# Fitting a minibinder to a MarR family regulator

A surface that mixes exposed hydrocarbon with charged side chains poses a double problem. A binder must cover the nonpolar patches, yet leave no charge or backbone amide buried without a partner. The site studied here, on a MarR family winged helix-turn-helix transcriptional regulator from an unclassified Nonomuraea, was such a surface, with leucines and valines lying among arginines and glutamates. All structures and outcomes below came from computational prediction, and none was measured in a laboratory.

Target sequence: MDDSAWHIEEASLVLVEATLDAMAALGDLSVPRLRVLLAVDRHGPMNLRSLAGRLDMSLSAAGRVVDRLDTAGLLSRAPAAHSRREIRITTTPAGREVLERLRAARRQRIGQALEKLAPDDHATLVRVLRRLTEAADS

Starting binder sequence: SEEEDELDPFFELRRVDRILRKILRRLVRSGDDDDDDDVESARQALSNRRRFVDALRSVYYRQAESGNDDAESFNEAMREVVRRHRR

Modelled complex:
């Protein structure tokens, strides 16, 4: 019996776990802080209301997380040019560096897990995953 | 599309959900009797994934709404959901 769907599900949990483990190794970045930092880095500059909506967070919760990241120097806030009431949130170089370190740590953990596979299995897995990713995106 | 970053745990879960749904559609469309077991297996995997996502979201929002600002504690609650799901 081919349980491809179950194996795909299990593999995705490995990826989520790799991210959470990398966060634990790097320290002080909680999941909500990570999600805010990622959203701003990818889609910013943006205001708080857009950020909260994108992440399905209350405005107050998003504000608390942005305040924390701003205090840590990972995000920056400034008034928008067209409206003093609209605050524009952007990532700082320090924020981008934290994300890059997390990506590297995650890749390293995934790579270490893959090293335990036989060479033929490793190559097959990479090839199949590329095909599945392409199929999901089409 | 690259609108969401793969580091976001919830984005990755949605991406896999889309892949599983494509697998299910292909199996249903084939209509082969041998595929009935594969269709049911895919349905169970998708259902199990939805339960996991619901559990993860519940823990995430409960921690966020309580104002838990401690990264280690917050992340450990999330990791425990992953561990329970993997057994």
């Amino acid at each position: 019996m081919d349980d491809s769907a179950w194996h795909i599900e299990e593999a995705s949990l490995v990826l989520v776990e790799a991210t959470l483990d990398a966060m634990a190794a790097l320290g002080d970045l909680s999941v909500p802080r990570l999600r805010v930092l990622l959203a701003v880095d990818r889609h910013g500059p943006m205001n708080l209301r857009s950020l909260a909506g994108r992440l399905d967070m209350s405005l107050s919760a998003a504000g608390r997380v942005v305040d924390r990241l701003d205090t840590a120097g990972l995000l920056s806030r400034a008034p928008a040019a067209h409206s003093r009431r609209e605050i524009r949130i952007t990532t700082t170089p320090a924020g981008r560096e934290v994300l890059e370190r997390l990506r590297a740590a995650r890749r390293q953990r995934i790579g270490q897990a893959l090293e335990k596979l036989a060479p033929d299995d490793h190559a097959t897995l990479v090839r199949v995953l590329r095909r599945l990713t392409e199929a999901a995106d089409s | 599309s690259e609108e969401e970053d793969e580091l976001d745990p919830f984005f990755e879960l949605r991406r896999v959900d889309r892949i599983l749904r494509k697998i299910l559609r292909r199996l249903v469309r084939s209509g082969d009797d041998d595929d009935d077991d594969d269709v049911e297996s895919a349905r169970q995997a998708l259902s199990n994934r939805r339960r996991f996502v619901d559990a993860l979201r519940s823990v995430y929002y409960r921690q966020a709404e309580s104002g838990n600002d401690d990264a280690e504690s917050f992340n450990e609650a999330m990791r425990e959901v992953v561990r329970r799901h993997r057994r």

The 87-residue binder had an acidic N-terminal loop and three helices. The loop lay near the target's Arg35, Leu38 and Arg103, while helix 1 followed the target's N-terminal helix. Helices 2 and 3 met another face of that helix and the region around the target's Pro32. Each design was made from the current lead and compared with it, and every substitution was in the binder.

## Contacts along the target's N-terminal helix

The first design put serine in place of Ile19, proline in place of Lys22 and lysine in place of Arg49. Taken together, these appeared to disfavor predicted binding. No reliable bound arrangement emerged. In helix 1, Ile19 had rested on the target's Ile8 and Ala136, and Lys22 had hydrogen-bonded to the backbone of its Ala135. In helix 2, Arg49 had met the target's Glu9 and Ser12. Proline disrupts helices, making it a plausible but unproven cause.

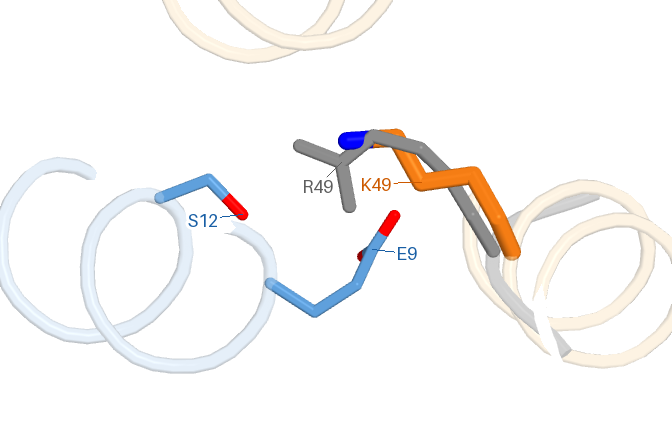
Lysine in place of Arg49 near the target's Glu9 and Ser12, with the old side chain gray, the new one orange and target residues blue. These views use one predicted model apiece and draw its polar contacts as dashes; the text goes by what most predictions agree on, which may be fewer bonds.

The variant with histidine in place of Glu12 and phenylalanine in place of Tyr61 showed essentially unchanged predicted binding, and was not kept. In helix 1, Glu12 had only grazed the target's Leu15, whereas histidine packed against it and hydrogen-bonded to the target's Arg106. In helix 2, phenylalanine lacked the hydroxyl for Tyr61's bond to the backbone of the target's Leu55. Gain and loss may have cancelled.

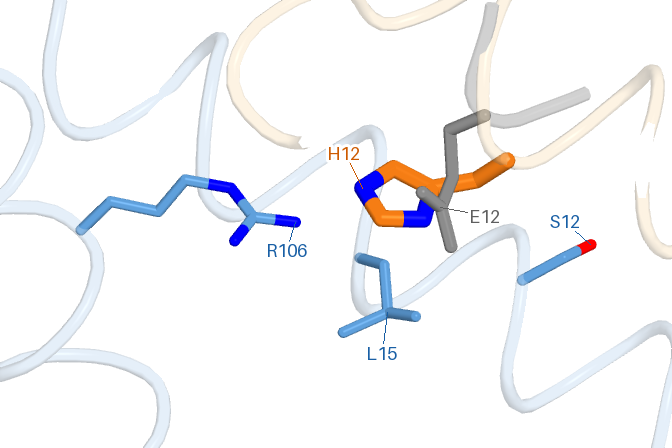
Histidine in place of Glu12, with the target's Ser12, Leu15 and Arg106.

With glutamine in place of Phe10 and histidine in place of both Ser41 and Arg86, predicted affinity fell sharply. The complex could no longer be modelled with confidence. Phe10 had lain against the target's Arg35, Ser41 had hydrogen-bonded to its Trp6, and Arg86 had formed salt bridges with its Glu10 and Glu17. Histidine is short and mostly uncharged, a poor substitute for arginine, but all three helices had changed at once.

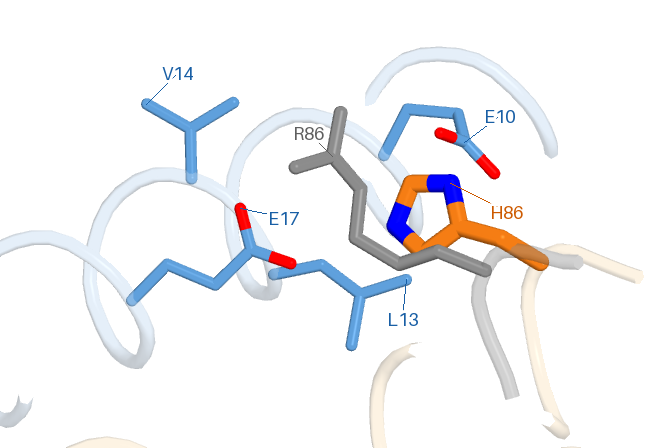
Histidine in place of Arg86, with the target's Glu10, Leu13, Val14 and Glu17.

## The surface around the target's Pro32

Leucine in place of Ala64 greatly helped predicted binding, and this design became the current lead. The alanine, in helix 2, had scarcely reached the target's Arg64. Leucine made a backbone hydrogen bond to that residue and settled against the target's Pro32, Met57 and Ala61. Its larger side chain probably filled a nonpolar hollow that a methyl group had left open to water.

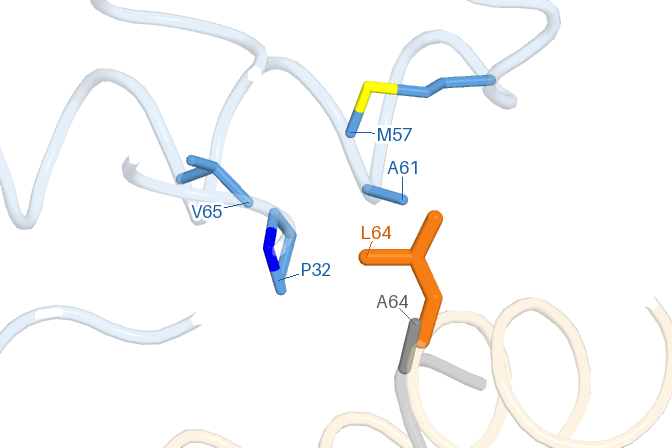
Leucine in place of Ala64, with the target's Pro32, Met57, Ala61 and Val65.

Taken on its own, phenylalanine in place of Asn75 appeared to disfavor binding strongly in the prediction. No dependable complex was obtained. From helix 3, the asparagine had packed on the target's Ser30 and hydrogen-bonded to the backbone of its Leu29 and Val31. A phenyl ring cannot supply those bonds and may also have been too bulky.

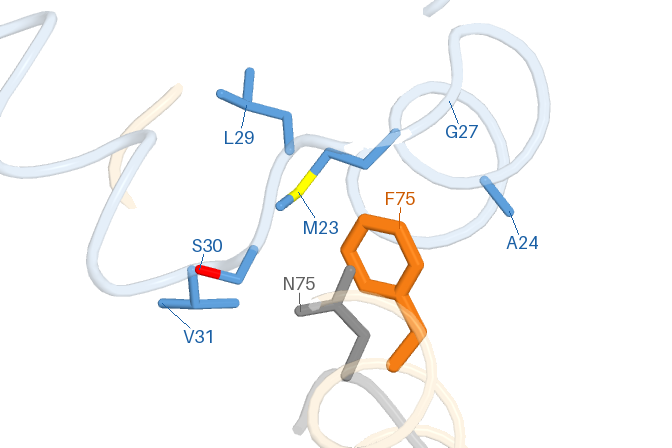
Phenylalanine in place of Asn75, with target residues including Leu29, Ser30 and Val31.

## The binder's loops and neighboring helices

The variant with aspartate in place of Glu4 and isoleucine in place of Glu12 showed improved predicted binding, and became the current lead. In the N-terminal loop, the shorter aspartate nearly lost touch with the target's Arg42. Isoleucine covered the target's Leu15 and Val16, and the binder's Pro9 gained contact with the target's Thr19. Exchanging a charge for hydrocarbon beside nonpolar residues was the likelier source of the gain, although neither substitution was tested alone.

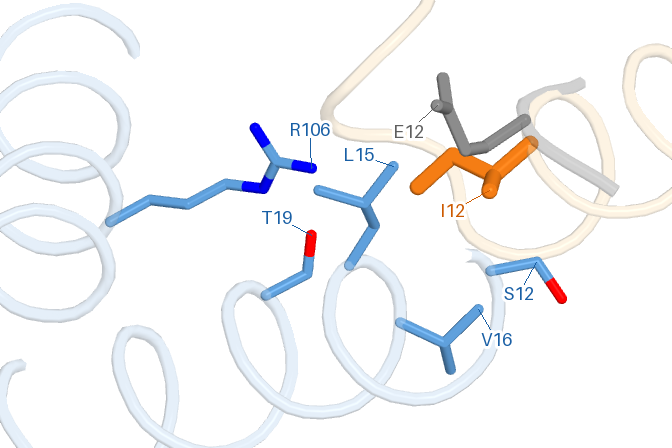
Isoleucine in place of Glu12, with target residues including Leu15, Val16 and Thr19.

With aspartate in place of Glu2 and phenylalanine in place of Met78, predicted affinity stayed about level, so the lead was retained. Position 2 hardly engaged the target in either form. In helix 3, methionine had touched the target's Val31, and phenylalanine reached its Leu20 as well. Meanwhile, the binder's Ser41 and Ala45 lost contacts with the target's Trp6 and Ala5, respectively.

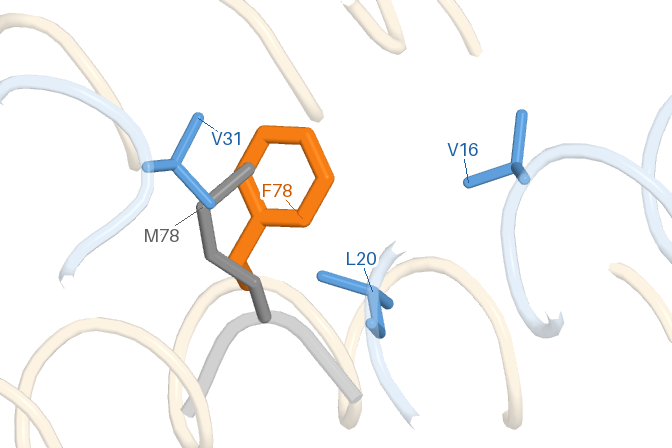
Phenylalanine in place of Met78, with the target's Val16, Leu20 and Val31.

Lysine in place of Glu2, leucine in place of Asp69 and methionine in place of Val82 together hurt predicted binding. The lysine only brushed the target's Arg42, while methionine extended helix 3's contact from the target's Glu17 to its Leu13 and Val16. In the loop before that helix, leucine kept a backbone bond to the target's Arg33 but gave up Asp69's salt bridges to the target's Arg33 and Arg68. The lost charge pairing may have outweighed the added packing.

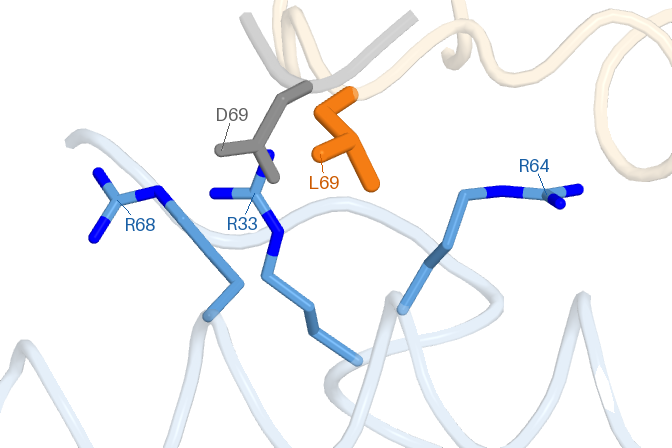
Leucine in place of Asp69, with the target's Arg33, Arg64 and Arg68.

## Helix 2 and the contacts around it

Taken together, glutamate in place of Tyr60, alanine in place of Arg79 and lysine in place of Arg86 appeared to disfavor predicted binding heavily. In helix 2, tyrosine had spanned the target's Val31, Pro32 and Arg35, hydrogen-bonding to the last. Glutamate formed a salt bridge with that arginine but packed only on the proline. In helix 3, alanine abandoned the target's Leu20 and Asp21, while lysine held its Glu17 but released Glu10 and Leu13. Any of these losses could have contributed.

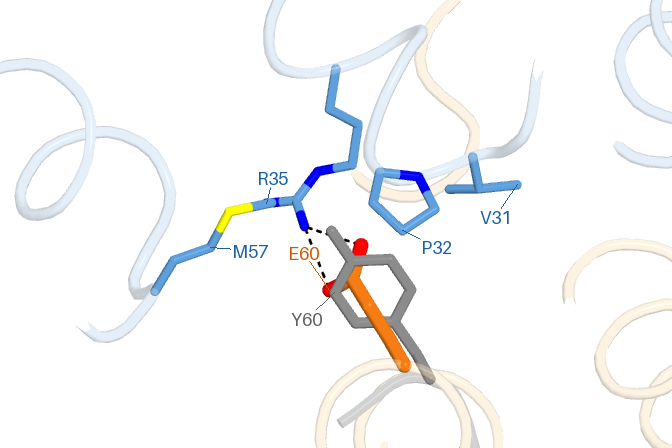
Glutamate in place of Tyr60, with the target's Val31, Pro32, Arg35 and Met57.

The variant with glutamine in place of Asp8 and tryptophan in place of Ala42 showed reduced predicted binding. Alanine had barely met the target's Ala5, whereas tryptophan spread over its Ser4, Ala5 and Ile8. Neutral glutamine, however, lost the salt bridge from the binder's loop to the target's Arg35, and the binder's Asp5 lost its bridge to the target's Arg42. A loosened loop could explain the result, though the bulky ring may have contributed.

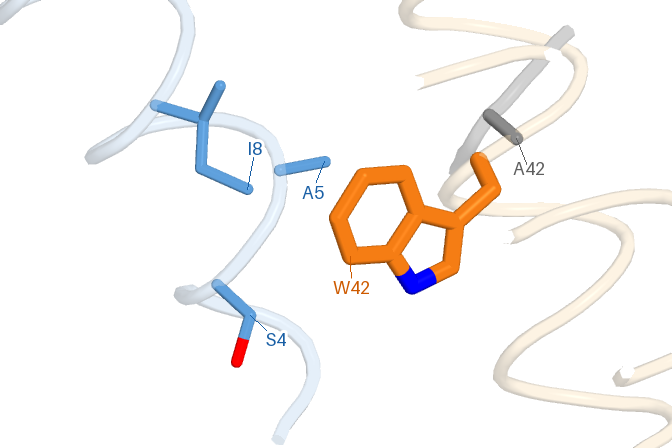
Tryptophan in place of Ala42, with the target's Ser4, Ala5 and Ile8.

With threonine in place of Glu6, arginine in place of Leu64 and tyrosine in place of Glu65, predicted affinity fell steeply. Threonine kept the loop's backbone bond to the target's Arg106 and added further hydrogen bonding. Tyrosine found no stable partner where glutamate had made little contact. Arginine still touched the target's Pro32 and Met57 but lost its Ala61 and Arg64. A positive charge in this nonpolar hollow, near target arginines, was the most plausible cause.

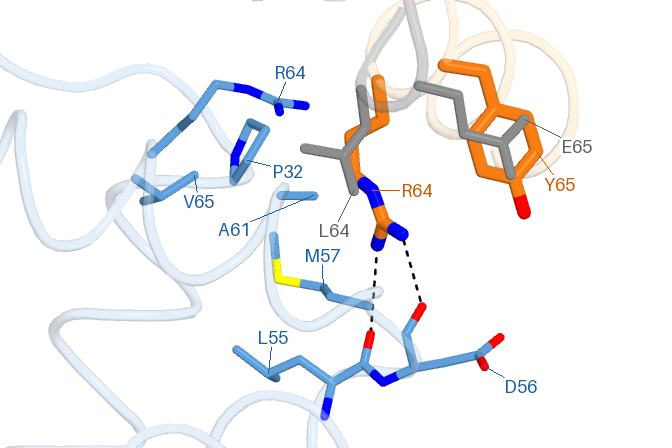
Arginine in place of Leu64 and tyrosine in place of Glu65, with target residues including Pro32, Met57, Ala61 and Arg64.

Glutamate in place of Tyr60, now alone, severely hurt predicted binding. A salt bridge to the target's Arg35 formed, but the ring's packing on that residue and on the target's Val31 and Pro32 disappeared. This substitution thus sufficed for a large loss, suggesting that covering the patch mattered more than pairing with its charge.

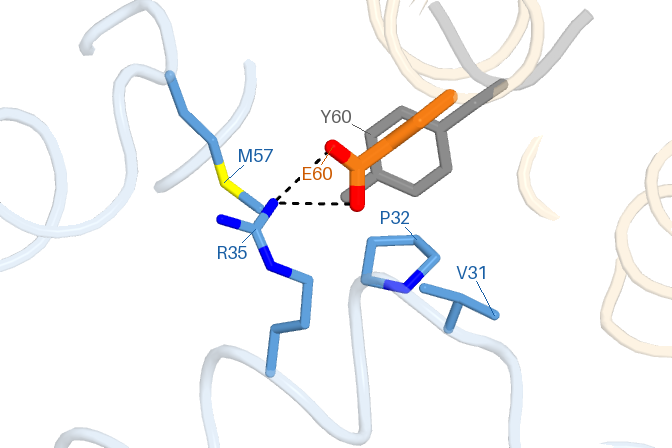
Glutamate in place of Tyr60 as a single substitution, with the target's Val31, Pro32, Arg35 and Met57.

Taken together, alanine in place of Pro9, threonine in place of Leu20 and aspartate in place of Tyr60 appeared strongly unfavorable to predicted binding. The binder's placement became uncertain. In helix 1, Pro9 had rested on the target's Val16 and Thr19, and Leu20 on its Ala5 and Ile8. Aspartate probably shared glutamate's shortcoming at position 60, but its effect could not be separated from the others.

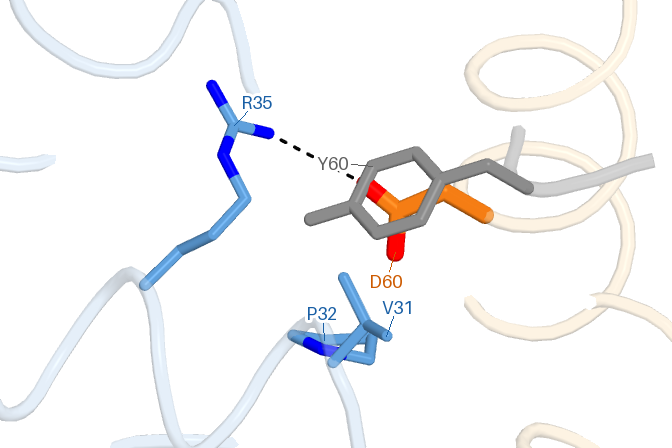
Aspartate in place of Tyr60, with the target's Val31, Pro32 and Arg35.

The variant with serine in place of Asn48 showed about the same predicted binding, and was not carried forward. Both side chains touched the target's Trp6 from helix 2, so a smaller polar residue seemed adequate there.

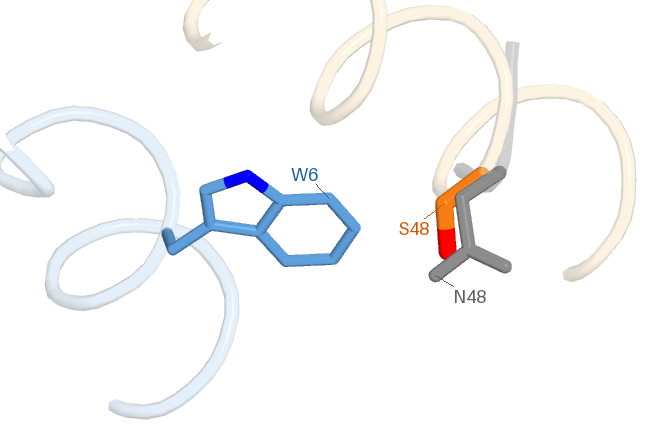
Serine in place of Asn48, with the target's Trp6.

## Two approaches to the target's Val31

With isoleucine in place of Pro9, threonine in place of Val16 and asparagine in place of Ser41, predicted affinity rose, and this design became the current lead. At the start of helix 1, isoleucine kept proline's contacts with the target's Val16 and Thr19 and also reached its Val31. Threonine, like valine, rested on the target's Ser12, while asparagine gave up the bonds to its Trp6. The binder's Arg15 also gained contacts with the target's Arg131 and Leu132. Broader nonpolar coverage may have helped, but no substitution was isolated.

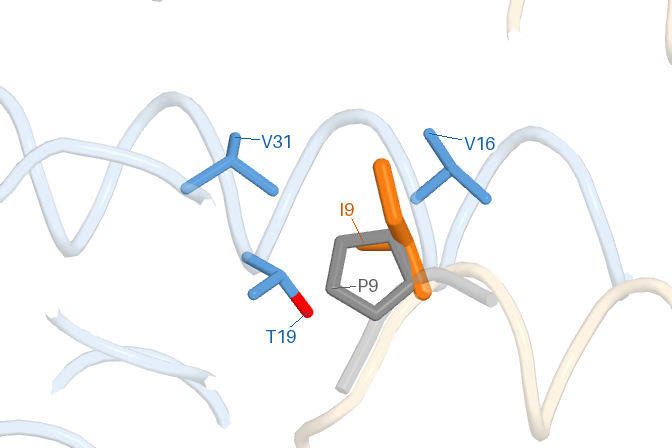
Isoleucine in place of Pro9, with the target's Val16, Thr19 and Val31.

Phenylalanine in place of Met78, tried alone on this lead, hurt predicted binding. The ring again added the target's Leu20 to methionine's contact with its Val31, but the binder's Glu6 and Arg15 lost contacts near the target's C-terminus. The local contacts did not explain why a substitution tolerated earlier, alongside aspartate at position 2, was costly here.

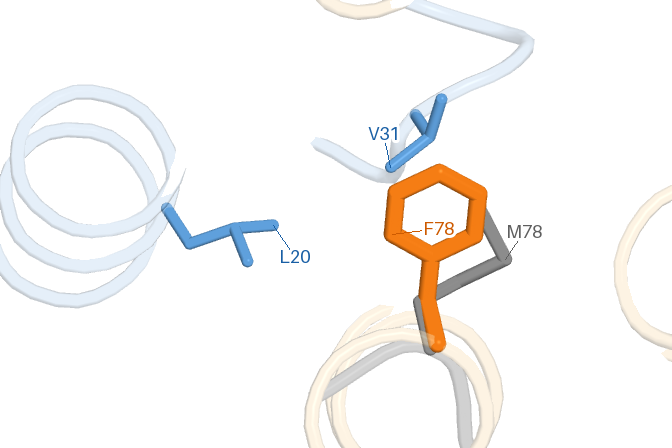
Phenylalanine in place of Met78, with the target's Leu20 and Val31.

## The assembled interface

The best design carried Asp4, Ile9, Ile12, Thr16, Asn41 and Leu64. Its interface was modelled with confidence, and it was predicted to bind far better than the starting binder.

Final binder sequence: SEEDDELDIFFILRRTDRILRKILRRLVRSGDDDDDDDVENARQALSNRRRFVDALRSVYYRQLESGNDDAESFNEAMREVVRRHRR

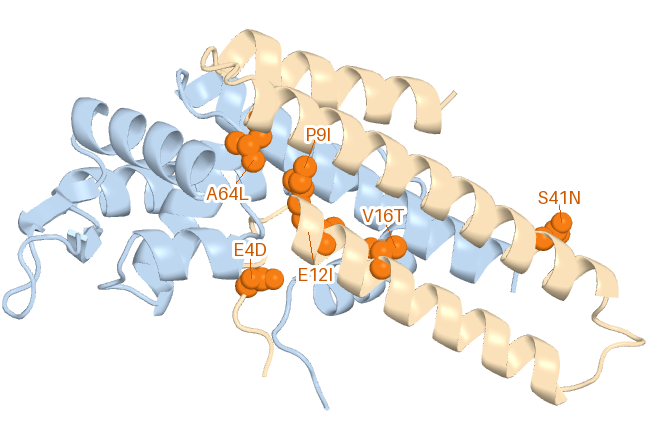
The final complex, with the target pale blue, the binder pale orange and side chains that differ from the start as orange spheres.

The predictions favored a binder that covered the surface around the target's Pro32 while satisfying its polar rim. The clearest evidence came from single substitutions in the binder. Position 64 called for a leucine-sized nonpolar group, position 60 for tyrosine's broad ring, and position 75 for a compact side chain able to bond to the target's backbone.

Combined substitutions gave more tentative support to isoleucine at binder positions 9 and 12, against the target's N-terminal helix. They also pointed toward keeping the binder's Asp8 and Asp69 opposite target arginines, and its Arg79 and Arg86 opposite target carboxylates. The bonds to the target's Trp6 seemed dispensable.

The predictions argued against an acid at binder position 60, an aromatic ring at 75, phenylalanine at 78 in the final setting, and probably a positive charge at 64. Added contact was most promising where it covered nonpolar surface and left the neighboring hydrogen bonds and salt bridges intact.